User: How can a nanobody grip a surface where oily side chains sit beside acidic residues and exposed backbone? The target is a lipocalin-like protein from Maribacter.

Target sequence: MKKLSLTIIAIGVLFSSCSKDAISDKLDELTGKDALVGKWELVEFNVDEEAAGTYLNLAEDALEKLIEEDCAIVTFEFKEDATLVTENAIDYLEFNAGPTGLIVDCPSEKDIETTMYTYVDGVLKFKDKNGEEISAKASIEADVMTVDAEGLDLPNFNTKGELIFNRK

Starting nanobody: DVQLVESGGGLVQPGGSLRLSCVASGFTFDDFNMGWVRQAPGKGLEWVSEIPPRGFKFYADSVKGRFAISRDNAKNTLYLQMNRLKPEDTAVYYCARGEGNYGDFDYAGQGTQVTVSS

Predicted structure:
Amino acid sequence: MKKLSLTIIAIGVLFSSCSKDAISDKLDELTGKDALVGKWELVEFNVDEEAAGTYLNLAEDALEKLIEEDCAIVTFEFKEDATLVTENAIDYLEFNAGPTGLIVDCPSEKDIETTMYTYVDGVLKFKDKNGEEISAKASIEADVMTVDAEGLDLPNFNTKGELIFNRK
Amino acid sequence: DVQLVESGGGLVQPGGSLRLSCVASGFTFDDFNMGWVRQAPGKGLEWVSEIPPRGFKFYADSVKGRFAISRDNAKNTLYLQMNRLKPEDTAVYYCARGEGNYGDFDYAGQGTQVTVSS
């Protein structure tokens, strides 16, 4: 049963074992949307650094340090009304050579975009700022979301591999 | 043929600002890292800044917090905003096209002179 009318669920008080809440919970479970709803921060990237070129190789240690210091480089907020709010600081990361390697400060600026999303059969889809469709496999286990890096197409992380997000 | 044409240099007092531009042609601009290198009188080339098609920006320590690199891929144009200029910034500034790794350039323009003096 792919979709049940929400009006039917809301109206029906029957003697059956099915209730409004049970049917709604089952539909959310089947679509996976309930698990996706919430706020997520990028905490780990497991991408092919050779394919991503030297810029991610150079930046990796500094980026990991930023994440350890709770700098929110990329966040997604999926809402129940199917809106997605993204906050992306990637274009504002400025790496400087230091005595022991690259250093970077947590940027105060970020790009904030609001769009609509779908999540069907483990595939997240939404449109970017330019109206181009992003399509990426995303799996959720508890408070961890693993997203296909190539499909998500974040700058500098858009090669084969996975991006790991934690629920905030 | 690859062409990189710099502009925006000139004479400016210490503390002043300049914005350099570089118009690129003869290649797919969006496929390449782009950067700025400079050569002060009597000195070797110094790497200043580099920017990929999207994302991270990289700077030499000597220009930290004063220079901002940017690009307009639709106009095939690279920029360098230079603020709080010092006499030590006096150099010919070259627009350069990246070749694989950061710091590796395979083509540079003719350069534009920046002179910081009172």

Advisor: It has to cover the hydrophobic groups while giving the polar ones partners. Here the binder's CDR2 pairs with the target's backbone from L93 to A97 and also reaches its helices and the loop around N156. Numbering is sequential along each chain, without an antibody scheme. All structures and binding effects described here are computed, and none is measured. Each variant is compared with its parent, the best design so far.

User: Characterise the effect of F to R at position 56 with G to P at position 100.

Advisor: Very unfavourable: predicted binding suffers greatly. In CDR2, F56 sits among the target's L56, A59, L63, I90, L93, F95 and F157, while binder G100 only grazes target T54. The variant cannot be placed reliably. Burying a charge is a plausible cause, but this pair does not separate the replacements.

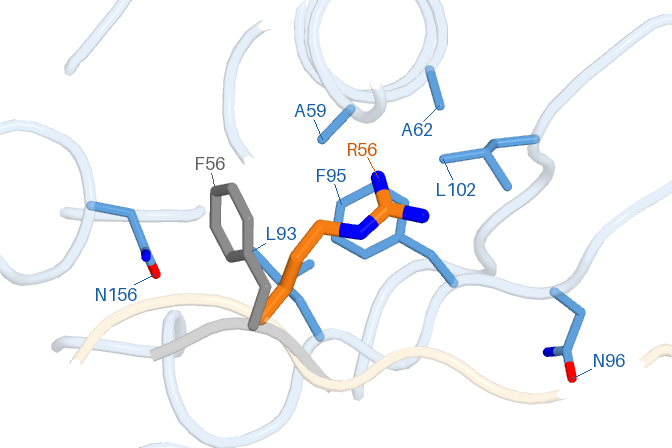
F to R at position 56, overlaid on the parent's pose, with the old side chain gray, the new orange, and target residues including L93 and F95 blue. In every panel, a dashed line is a polar contact in that particular model; only those that persist from model to model count as bonds in the text.

User: Judge the variant with Y to P at position 102: does binding drop?

Advisor: No, predicted binding climbs sharply, and this becomes the parent. The tyrosine lies against target Y55 and L58, with a backbone hydrogen bond to T54. Proline loses that bond but keeps the packing. The contacts alone do not explain the gain; proline may stiffen the loop in a useful shape.

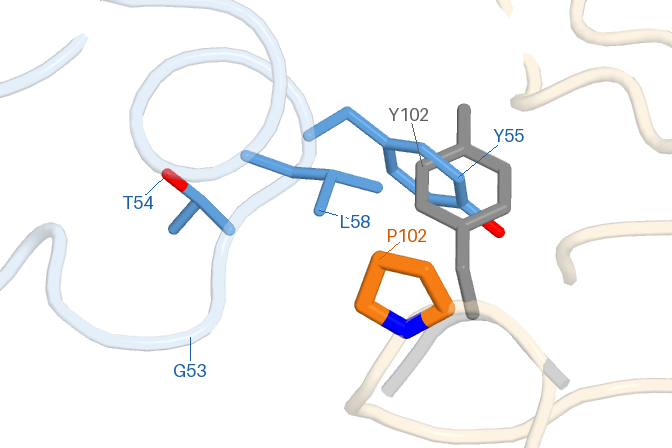
Y to P at position 102, beside target T54, Y55 and L58.

User: In your opinion, does F to S at position 58 push affinity up or down?

Advisor: Far down, in the prediction. This CDR2 ring rests against target Y55, F95 and L102, and with serine no dependable pose emerges. A small polar group probably leaves that hydrophobic patch uncovered.

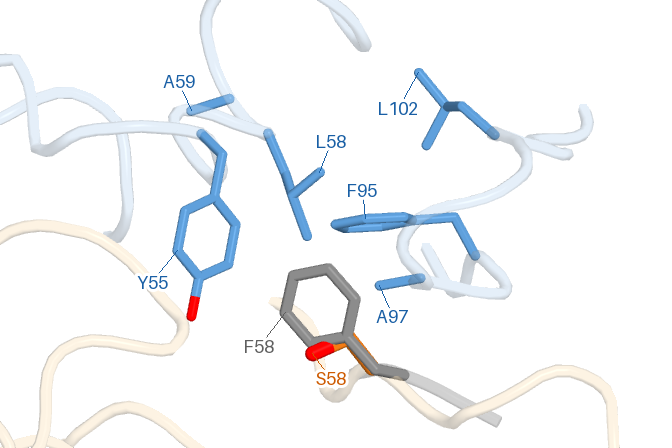
F to S at position 58, near target Y55, F95 and L102.

User: Predict which way R to I at position 54 shifts affinity.

Advisor: Downward; expected affinity falls steeply. The CDR2 arginine forms a salt bridge with target D153 and leans on P155. Isoleucine instead touches target A52, L56 and F157, while binder G55 and F56 lose their backbone hydrogen bonds to target D91 and N156. The new oily contacts apparently cannot repay the polar losses.

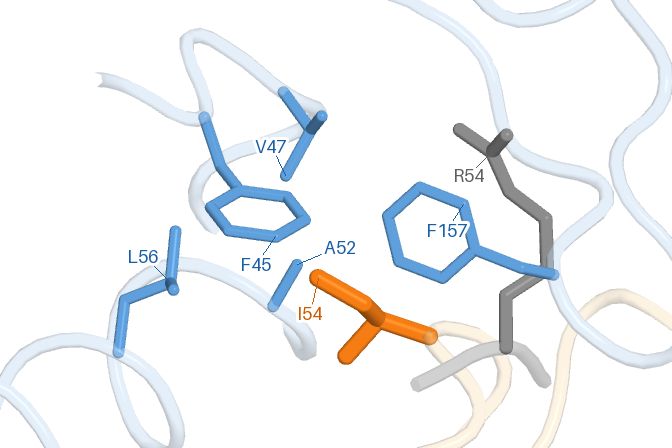
R to I at position 54, with the parent overlaid on the new pose, near target A52, L56 and F157.

User: What is the effect of F to W at position 56 with P to M at position 102?

Advisor: Unfavourable: modelled binding suffers. Tryptophan keeps the same pocket neighbours and methionine still meets target Y55 and L58, but binder G55 and K57 lose their hydrogen bonds to target D91. The larger ring may nudge CDR2, or proline's rigidity may be missed.

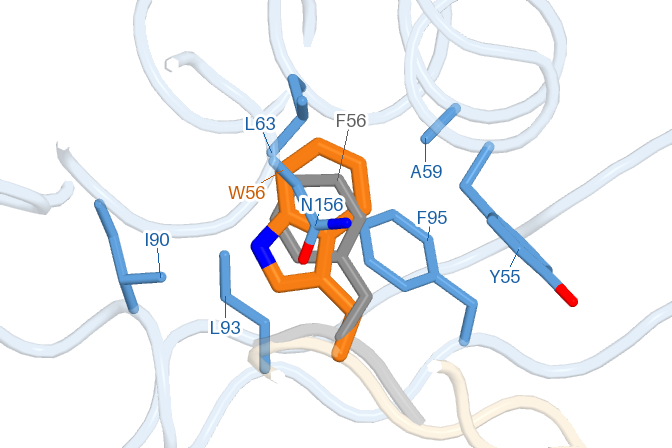
F to W at position 56, among target L63, I90, L93 and F95.

User: Does binding drop with P to R at position 52?

Advisor: Yes, predicted binding drops heavily. This CDR2 proline nestles against target Y55, and the arginine variant has no trustworthy placement. A long, charged side chain may crowd the tyrosine or alter the loop's turn.

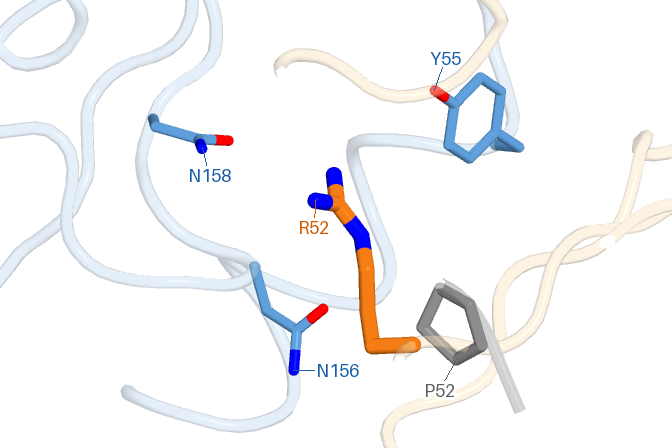
P to R at position 52, near target Y55, N156 and N158.

User: Does F to R at position 56, on its own, push affinity up or down?

Advisor: Down, by a large predicted margin. The phenylalanine's many hydrophobic contacts give way to an uncertain pose. This replacement is therefore damaging by itself, probably because the pocket offers little to stabilise a charge.

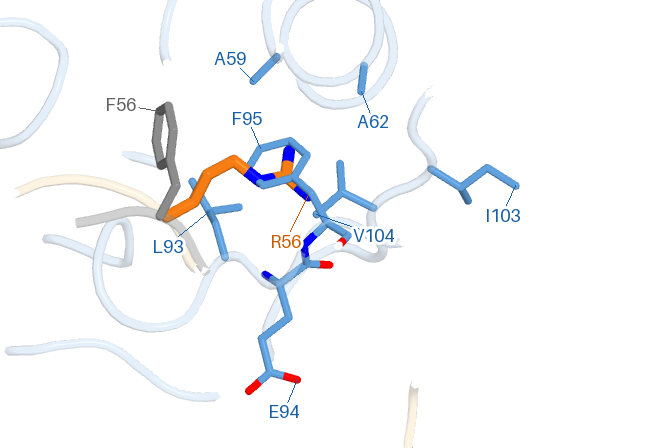
F to R at position 56, overlaid on the parent's pose, near target A59, L93 and F95.

User: Predict the shift for G to N at position 55 with K to M at position 57.

Advisor: Downward; computed affinity falls a long way. Both parent residues, in CDR2, hydrogen-bond to target D91, and K57 also touches target E94 and pairs with the backbone of L93 and F95. The variant's position is unresolved. Methionine lacks lysine's hydrogen-bonding tip and asparagine may strain the turn, though neither can be singled out.

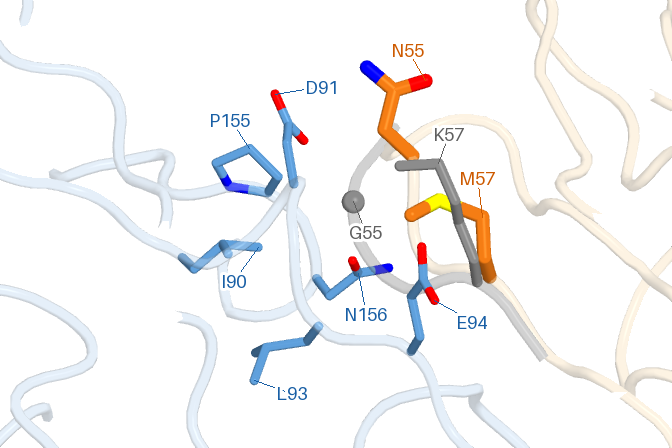
G to N at position 55 and K to M at position 57, overlaid on the parent's pose, near target D91, L93 and E94.

User: Characterise the effect of F to Y at position 58.

Advisor: Strongly unfavourable: predicted binding suffers badly. Only a hydroxyl is added to the ring that meets target Y55, F95 and L102, yet no convincing pose remains. The patch may lack either room or a partner for that polar group.

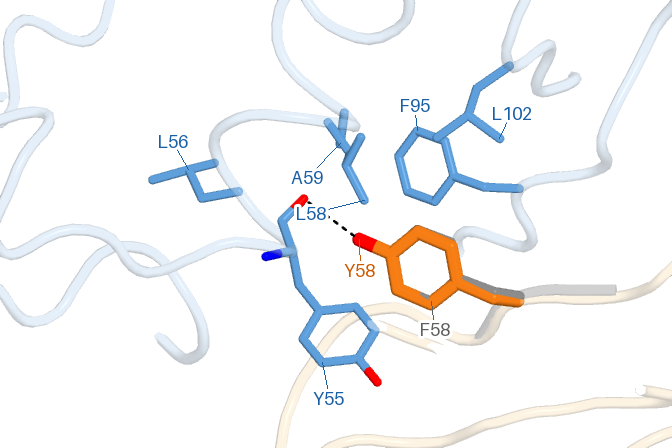
F to Y at position 58, beside target Y55, A59 and F95.

User: Judge N to E at position 33: does binding drop?

Advisor: No, it holds about steady in the prediction, and the parent stays. This CDR1 asparagine touches target Y55 and hydrogen-bonds to it. Glutamate keeps the contact without the bond, suggesting that the bond contributes little.

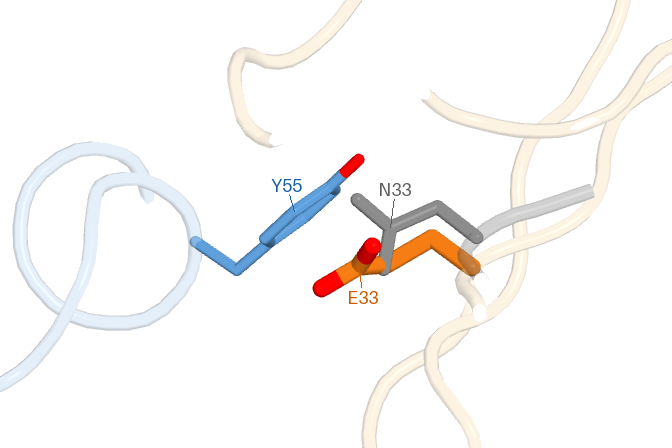
N to E at position 33, beside target Y55.

User: Would you expect F to Y at position 56 to push affinity up or down?

Advisor: Down, and the predicted loss is large. Phenylalanine is enclosed by target residues such as L63, I90 and F157, whereas the tyrosine variant cannot be positioned with confidence. Stripping water from a hydroxyl to bury it there is probably costly.

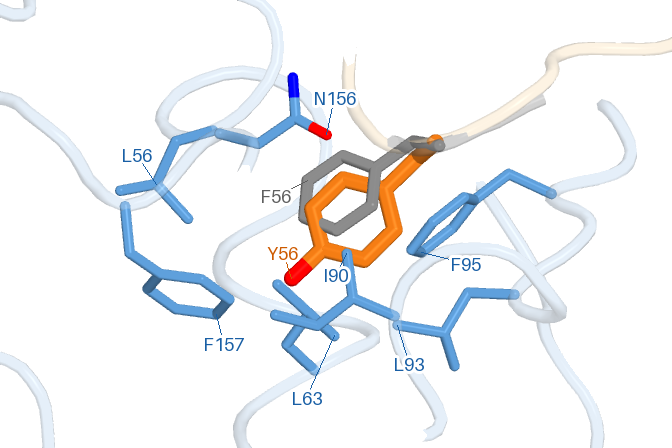
F to Y at position 56, overlaid on the parent's pose, among target L63, I90 and F157.

User: Predict the direction for N to A at position 33 with N to L at position 101.

Advisor: Upward; expected affinity rises, and both replacements pass into the parent. Alanine touches target Y55 without the old hydrogen bond. Leucine reaches target T54, where asparagine has no lasting contact, and binder F58 gains contact with target A59. Better nonpolar packing may explain the gain, but the credit cannot be divided.

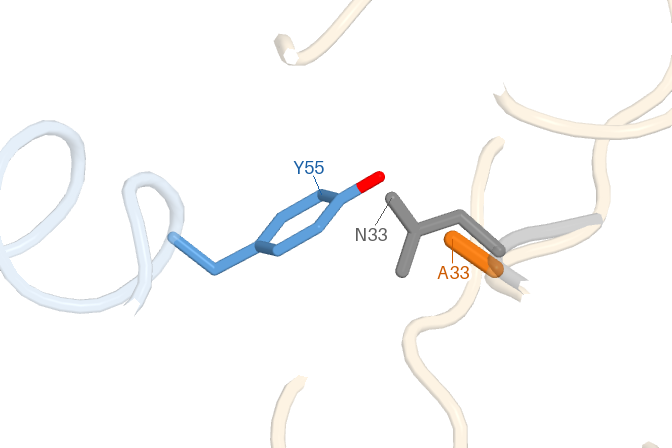
N to A at position 33, beside target Y55.

User: How would you characterise R to Q at position 54?

Advisor: Unfavourable: computed binding weakens. Glutamine preserves the contact with target P155 and the backbone hydrogen bond to N156, but loses the salt bridge to D153. That points to a role for the positive charge itself.

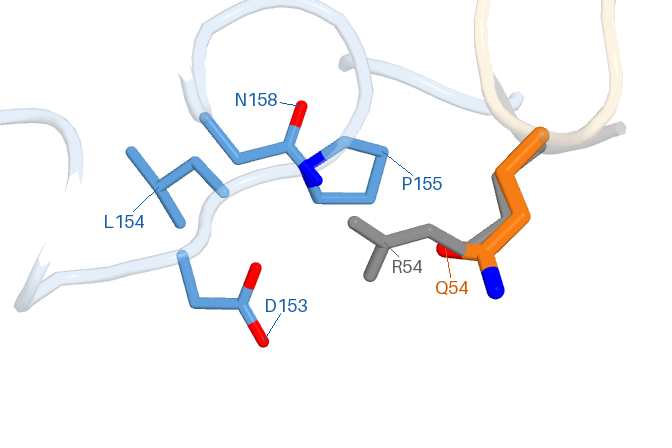
R to Q at position 54, near target D153 and P155.

User: Judge G to F at position 103: does binding drop?

Advisor: No, predicted binding climbs, making this the parent. Glycine has no consistent target contact, while phenylalanine lies against target L58. Binder R54 also gains a hydrogen bond to the backbone of target D153. The ring plausibly extends hydrophobic cover over the helix.

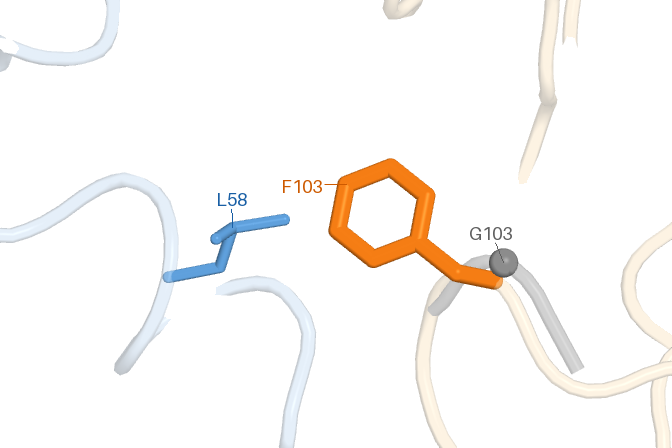
G to F at position 103, beside target L58.

User: Do F to G at position 58 and Y to V at position 59 together push affinity up or down?

Advisor: Steeply down, as modelled. In the parent, F58 covers target Y55, L58, A59, F95 and L102, while Y59 touches target E94 and pairs with the backbone of F95 and A97. Without both rings there is no reliable pose. Lost packing at 58 would fit the serine result, but valine's share is unknown.

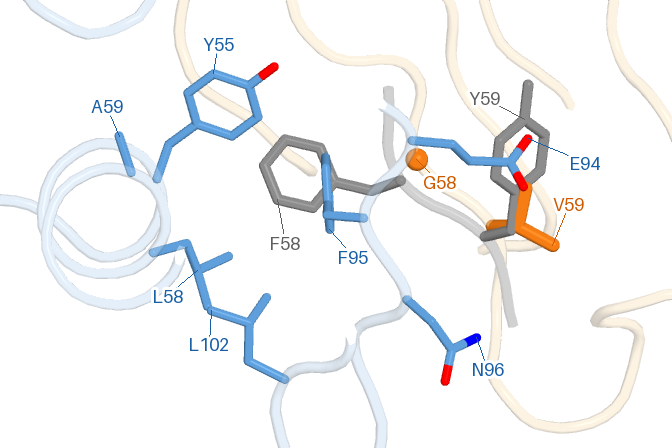
F to G at position 58 and Y to V at position 59, near target Y55, E94 and F95.

User: Predict the shift for R to L at position 54 with F to W at position 56.

Advisor: Downward; predicted affinity drops sharply. Leucine touches target P155 and N156 but forfeits arginine's bonds to D153. Tryptophan stays in the pocket, exchanging the hydrogen bond to target N156 for one to the backbone of I90. As in the earlier tryptophan variant, the bonds to target D91 disappear. Both replacements may contribute.

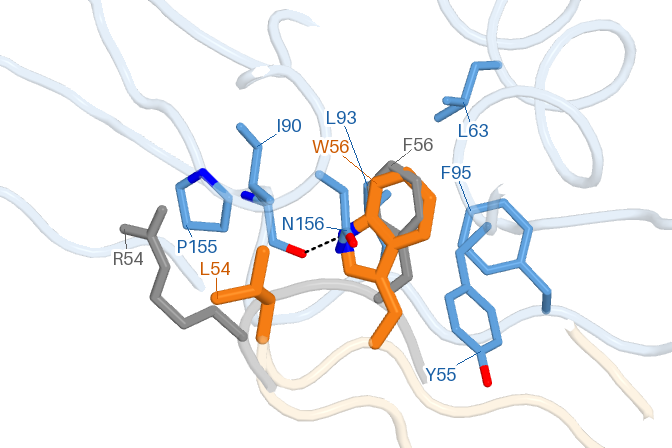
R to L at position 54 and F to W at position 56, near target I90, P155 and N156.

User: Characterise the effect of R to N at position 54.

Advisor: Very unfavourable: modelled binding is much weaker. Asparagine keeps the backbone bond to target N156 but no longer reaches D153 or P155. Binder G55 and F56 also lose their backbone hydrogen bonds, so the shorter, neutral side chain seems to unsettle its neighbours.

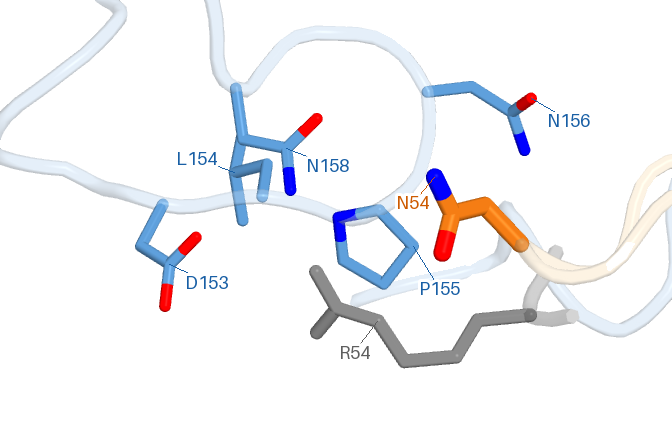
R to N at position 54, near target D153, P155 and N156.

User: Does binding drop with G to R at position 55?

Advisor: Yes, it is predicted to drop greatly. Glycine's backbone bond to target D91 gives way to a salt bridge with that residue and contact with P155. Meanwhile binder R54 loses its hold on target D153 and P155. The new arginine appears to displace a more valuable interaction.

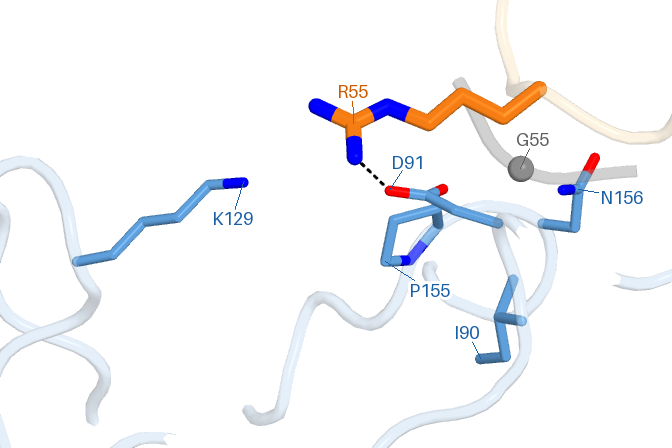
G to R at position 55, near target D91 and P155.

User: Which design comes out best, and what does this target want from a binder?

Advisor: The best carries N to A at position 33, N to L at position 101, Y to P at position 102 and G to F at position 103. Its predicted binding is far better than the start's, with a confidently modelled interface.

Final sequence: DVQLVESGGGLVQPGGSLRLSCVASGFTFDDFAMGWVRQAPGKGLEWVSEIPPRGFKFYADSVKGRFAISRDNAKNTLYLQMNRLKPEDTAVYYCARGEGLPFDFDYAGQGTQVTVSS

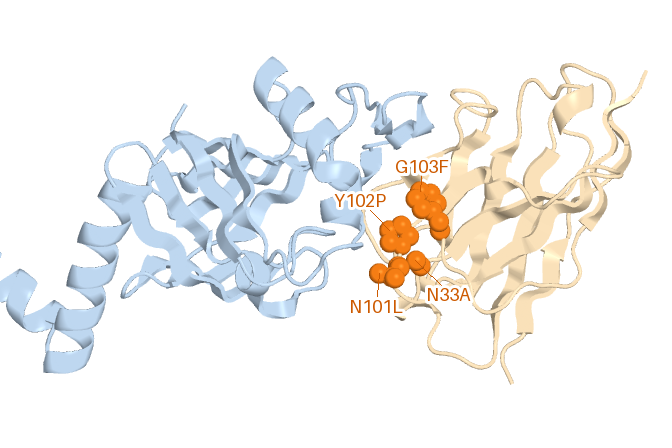
The final complex, with the target pale blue, the binder pale orange and side chains that differ from the start as orange spheres.

The predictions favour an interface carried by CDR2. They prefer phenylalanine at binder position 56 for the hydrophobic pocket, and at 58 for the patch around target Y55 and F95. They also favour arginine at 54 to reach target D153, proline at 52, glycine at 55, and keeping the backbone pairing of binder K57 and Y59.

Around that core, they favour nonpolar side chains facing the target from G53 to L58: proline at binder position 102, phenylalanine at 103, and alanine at 33 together with leucine at 101. They argue against a charge or hydroxyl at 56, a hydroxyl or small residue at 58, and new contacts that cost R54 its salt bridge. Tryptophan at 56 also looks unpromising, though it appears only alongside other replacements.